Mutating a minibinder against PqqD

The target is the pyrroloquinoline quinone biosynthesis peptide chaperone PqqD from Paracoccus.

Target sequence: MTDAQTLKLDPHAVPWLPRGVRLAEDKVRGMRVLLGPERAMQLDEVGDAILTSLDGRRSVAQIAGDLGARFGAPPAEVLPDVSEFLSGLIERRLVFTTPDKPWT

Starting binder sequence: SNFFLGELPFPYKDENGKPKEATYKELKKFYKEKGKAAKKEIKEKFKENEDIFDFIIENLEKEFQ

Every structure and every verdict on binding here is a computed prediction, not a measurement.

Step 1. With glutamine in place of Pro19 and phenylalanine in place of Tyr24, the binder likely engages the target more strongly. The starting design has no reliable pose, whereas Phe24, in the binder's first helix, now rests against target Arg39. Gln19, in the second strand, makes no lasting contact. Either mutation could be responsible, and both enter the incumbent, the best design so far.

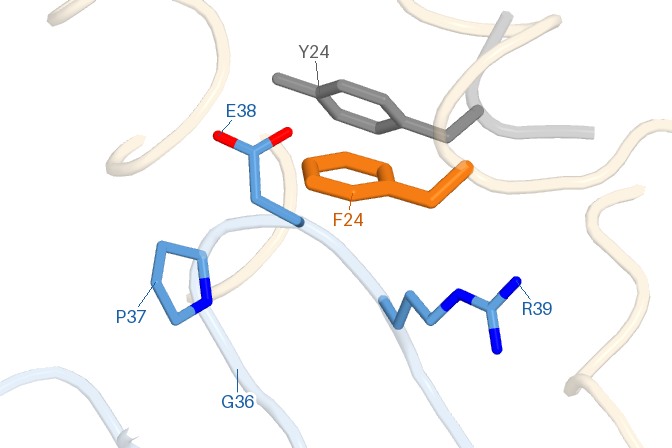
Phenylalanine (orange) in place of Tyr24 (gray), with target Gly36, Pro37, Glu38 and Arg39 (blue). Here and below, any dashes link polar atoms that lie close in one sampled model; the text goes by what most predictions agree on, which may be fewer bonds.

Step 2. With valine in place of binder Pro9, the complex is predicted to form far less readily. The backbone of this loop proline hydrogen-bonds to target Arg29, while the variant cannot be placed reliably. Proline's ring may hold the loop in a shape suited to that bond.

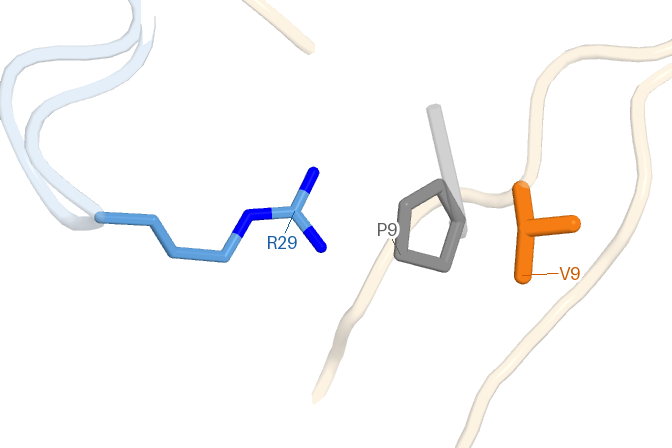
Valine in place of Pro9, with target Arg29.

Step 3. Asparagine in place of Phe3, in the same binder loop, is predicted to harm binding. Phe3 pairs its backbone with target Asp44 and lies against a largely helical patch including Val46, Ile50 and Phe85. Asparagine keeps no steady contact, and binder Phe4, Leu5 and Leu8 lose contacts too, suggesting that the ring anchors the loop on a hydrophobic surface.

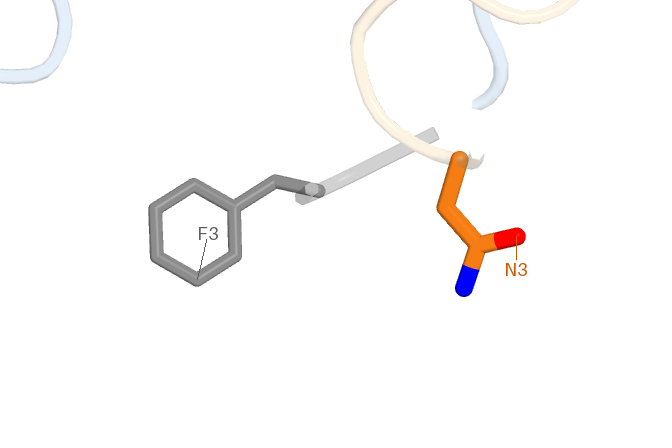
Asparagine in place of binder Phe3.

Step 4. With phenylalanine in place of binder Glu7, predicted affinity falls sharply. This loop glutamate forms a salt bridge with target Arg39 and leans on Met41, but the variant has no dependable pose. A bulky, neutral ring cannot supply the charge pairing, which may contribute to the loss.

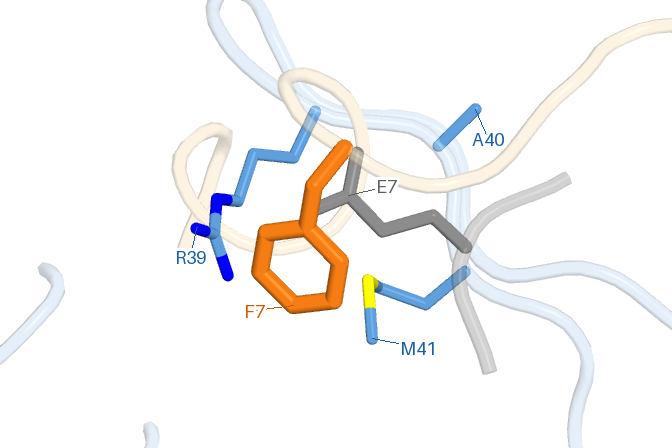
Phenylalanine in place of Glu7, with target Arg39, Ala40 and Met41.

Step 5. Histidine in place of Leu8, with leucine in place of both Lys28 and Phe55, gives a much worse predicted binder. In the incumbent, loop residue Leu8 touches target Val33 and pairs backbones with Ala40. Binder Lys28, in the first helix, bonds to the backbone of target Pro37 and forms a salt bridge with Glu38, while binder Phe55, in the third helix, covers target Leu35 and Gly36. The variant has no trustworthy pose, and the blame cannot be divided.

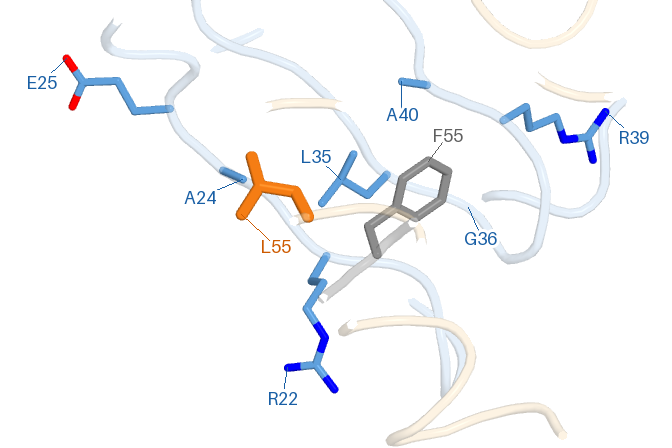
Leucine in place of Phe55, with target residues including Arg22, Leu35 and Gly36.

Step 6. With glutamine in place of Phe4 and tryptophan in place of Lys28, the binder's engagement likely fades. Loop residue Phe4 sits among target Leu34, Met41, Leu43, Phe85 and Leu89, hydrophobic company for a polar amide, and tryptophan cannot reproduce lysine's salt bridge to target Glu38. Either change could explain why the pose becomes uncertain.

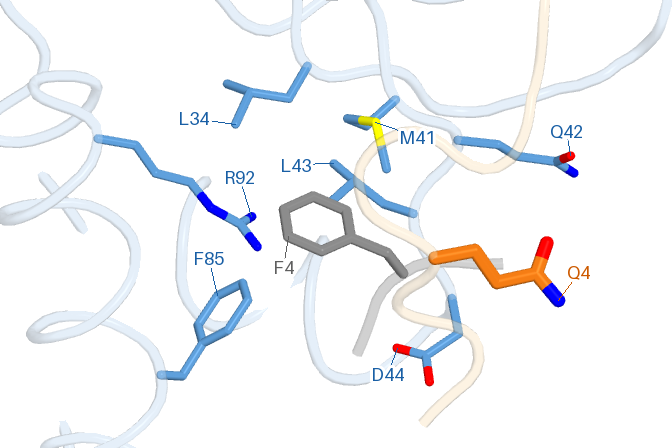
Glutamine in place of Phe4, with target residues including Leu34, Met41, Leu43 and Phe85.

Step 7. With alanine in place of Pro11, in the binder's first strand, the complex is expected to form more readily. Proline only grazes target Arg29, whereas alanine settles against both Val28 and Arg29. Binder Glu7 and Phe10 gain packing against target Arg39, and binder Lys13 against target Val28, although binder Phe4 loses target Leu34, Leu43 and Phe85. Removing proline's constraint plausibly lets the strand fit more closely. This variant becomes the incumbent.

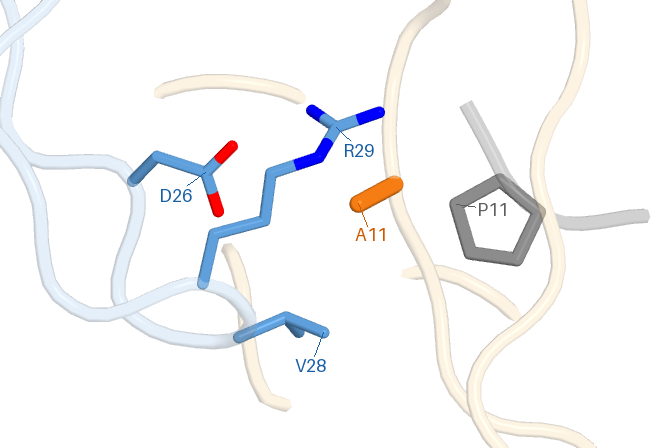
Alanine in place of Pro11, with target Asp26, Val28 and Arg29.

Step 8. Applied to this binder, glutamate in place of Phe4, leucine in place of Phe24 and tryptophan in place of Phe55 are together predicted to be detrimental. Position 4 trades packing on target Met41 for a faint touch of Gln42, position 24 nearly loses target Glu38, and binder Leu5 leaves target Leu43. Trp55 keeps most of the old contacts and hydrogen-bonds to the backbone of target Gly36, apparently too little to compensate.

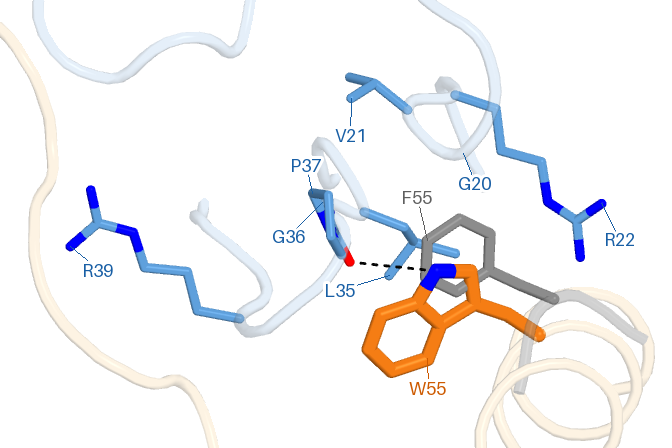
Tryptophan in place of Phe55, with target residues including Arg22, Leu35, Gly36 and Pro37.

Step 9. With phenylalanine in place of Tyr12, in the binder's first strand, computed affinity decreases. Both rings merely brush target Val28. Binder Leu5 loses its contact with target Leu43, but the local contacts do not explain why the hydroxyl matters.

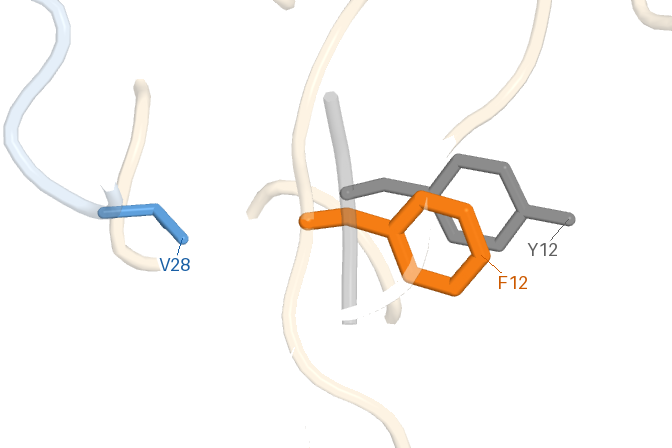
Phenylalanine in place of Tyr12, with target Val28.

Step 10. Glutamine in place of Glu50 and tyrosine in place of Asp51, both in the third helix, make a far worse binder in the prediction. Position 50 has no stable contact either way. Asp51 skims the target, whereas tyrosine presses against target Ala24, Asp26, Val33 and Leu35 and hydrogen-bonds to Asp26. Meanwhile, the salt bridge from binder Glu7 to target Arg39 disappears, so the local gain may come at a cost elsewhere.

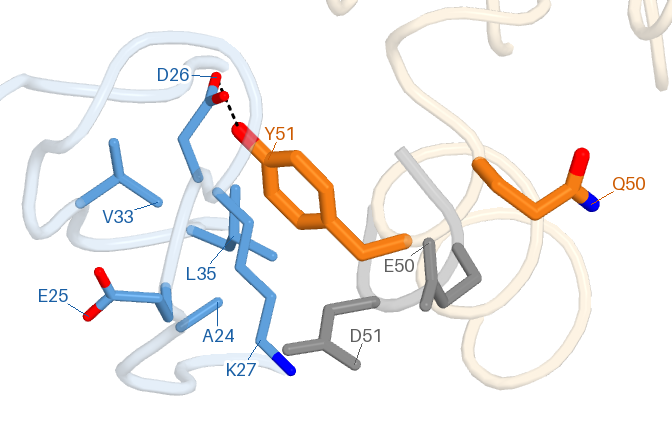
Tyrosine in place of Asp51 and glutamine in place of Glu50, with target residues including Ala24, Asp26, Val33 and Leu35.

Step 11. With aspartate in place of Tyr12 and valine in place of Phe55, the binder's engagement likely weakens greatly. Position 12 loses its light touch on target Val28, and the smaller valine keeps target Arg22 and Leu35 but gives up Gly20, Gly36 and Pro37. The pose shifts, with binder Asn59 bonding to the backbone of target Gly20 while binder Phe3 and Leu5 shed contacts. Losing either ring could have unsettled the fit.

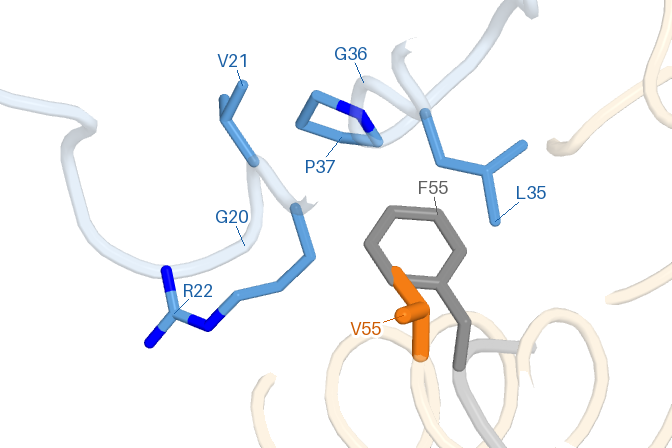
Valine in place of Phe55, with target residues including Gly20, Arg22, Leu35 and Pro37.

Step 12. With glycine in place of binder Ala11, the modelled complex forms less readily. Packing against target Val28 and Arg29 dwindles to glancing contact, and binder Leu8, Phe10 and Phe55 also lose contacts. Since alanine outperforms both glycine and proline, the position seems to suit a small side chain on a backbone that is neither floppy nor locked.

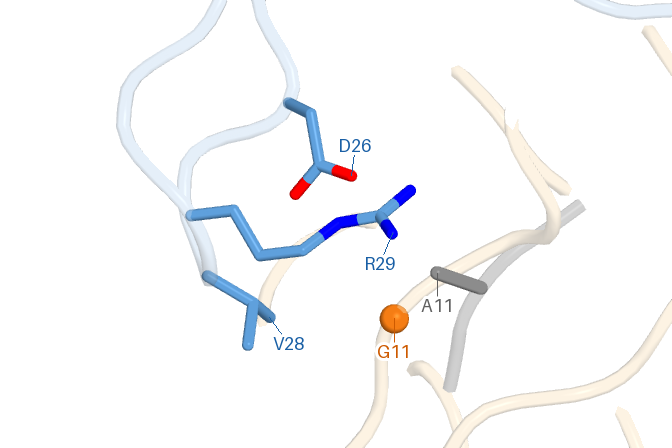
Glycine in place of Ala11, with target Asp26, Val28 and Arg29.

Step 13. Isoleucine in place of Leu8, in the binder's loop, is predicted to benefit binding. It retains the backbone bond to target Ala40 and the contact with Arg29, while exchanging Met31 for packing against Ala40 and Gln42. Branching nearer the backbone may suit this pairing with a target strand. The variant becomes the incumbent, even though binder Phe55 loses target Gly20 and binder Glu63 now lies near the like-charged target Glu38.

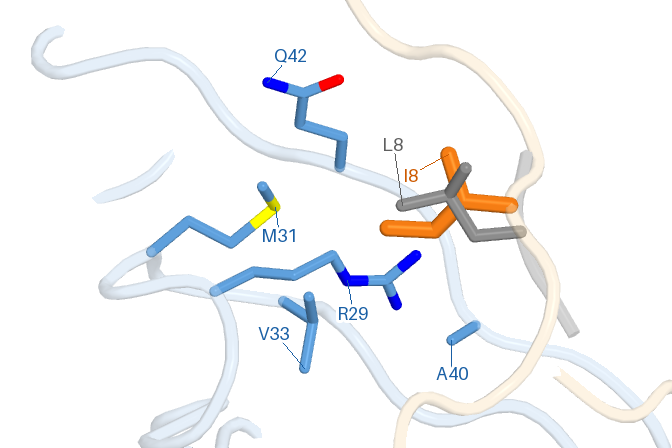
Isoleucine in place of Leu8, with target Arg29, Met31, Val33, Ala40 and Gln42.

Step 14. With glutamate in place of Asp51, histidine in place of Phe55 and glutamine in place of Glu63, all in the binder's third helix, predicted affinity increases. Glu51 rests on target Ala24, which aspartate hardly reached. His55 gives up target Arg22 and Pro37 but keeps Leu35 and bonds to the Gly36 backbone. Gln63 replaces a likely repulsion from target Glu38 with a hydrogen bond, an appealing explanation that no variant isolates. All three mutations join the incumbent.

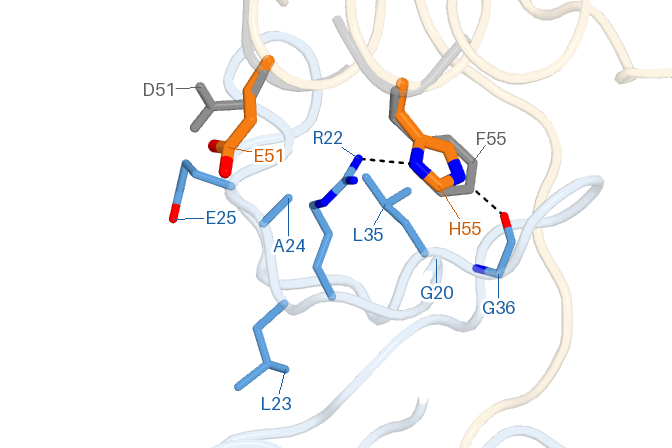
Histidine in place of Phe55 and glutamate in place of Asp51, with target residues including Arg22, Ala24, Leu35 and Gly36.

Step 15. Glutamate in place of loop residue Asn49 yields what is expected to be a much poorer binder. Asparagine hydrogen-bonds to target Asp26 and the Lys27 backbone while nestling against Val28. The variant lacks a convincing pose, plausibly because a longer, negative side chain repels Asp26 and cannot donate hydrogen bonds.

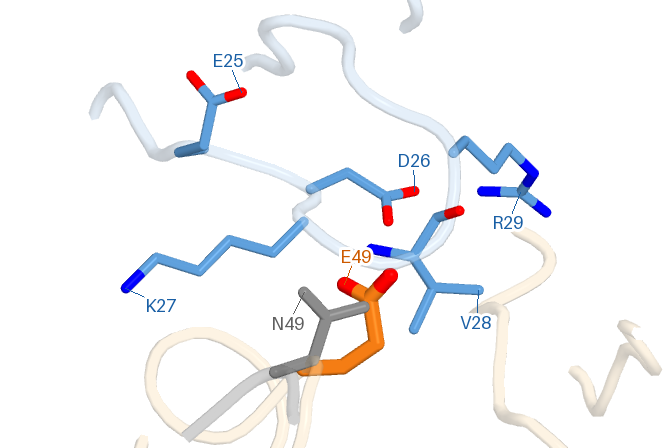
Glutamate in place of Asn49, with target residues Glu25 through Arg29.

Step 16. With leucine in place of binder Glu7, engagement likely diminishes. In this incumbent the glutamate lies against target Arg39 and Met41 without the earlier salt bridge, and leucine does the same. Binder Phe10 and Asn49 even gain contacts, with target Glu38 and Val28 respectively, so the contacts do not account for the decline.

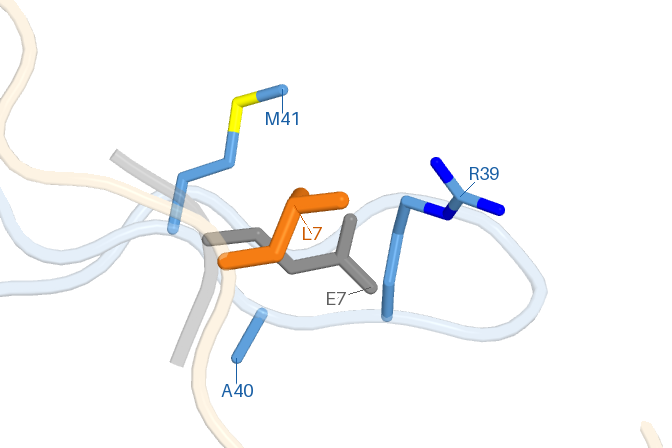
Leucine in place of Glu7, with target Arg39, Ala40 and Met41.

Step 17. With methionine in place of binder Glu7, the complex is predicted to form less readily. Packing against target Arg39 and Met41 again persists. Phenylalanine, leucine and methionine all remove a negative charge, suggesting that attraction to Arg39 matters even without a steady salt bridge.

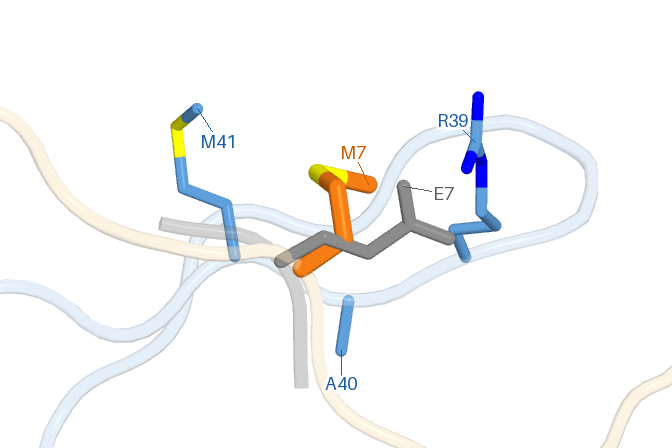
Methionine in place of Glu7, with target Arg39, Ala40 and Met41.

The best design overall is the incumbent from step 14, carrying Ile8, Ala11, Gln19, Phe24, Glu51, His55 and Gln63. Its interface is modelled with confidence, and it is predicted to bind far better than the starting design.

Final binder sequence: SNFFLGEIPFAYKDENGKQKEATFKELKKFYKEKGKAAKKEIKEKFKENEEIFDHIIENLEKQFQ

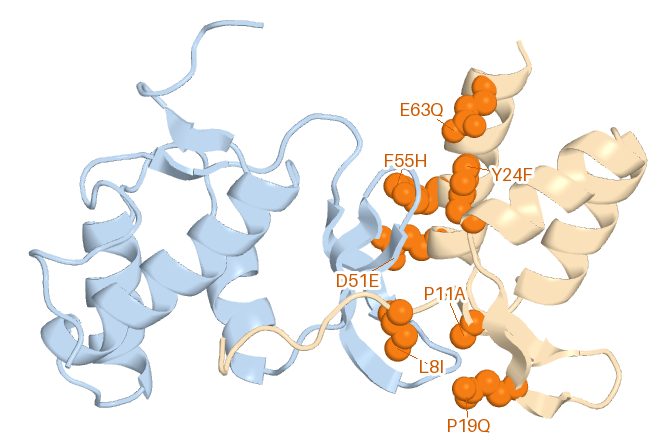
The final complex, with the target pale blue, the binder pale orange and the side chains that differ from the start as orange spheres.

Against this target, the predictions favor a binder whose opening loop lays phenylalanines at positions 3 and 4 on the hydrophobic surface around target Phe85 and pairs its backbone with target Ala40 and Gln42. Along the binder, they prefer glutamate at 7 beside target Arg39, isoleucine at 8, proline at 9, alanine at 11 against target Val28 and Arg29, and tyrosine at 12. They also favor neutral amides facing the target's acids, with binder Asn49 at target Asp26 and, less certainly, binder Gln63 at target Glu38. Like Gln63, the binder's Gln19, Phe24, Glu51 and His55 are supported only in combination.

The changes to avoid, on these predictions, are polar replacements for the loop's anchoring phenylalanines, hydrophobic replacements for binder Glu7, glycine or proline at position 11, and a negative charge at position 49. Extra contacts at one position deserve caution when established ones disappear elsewhere.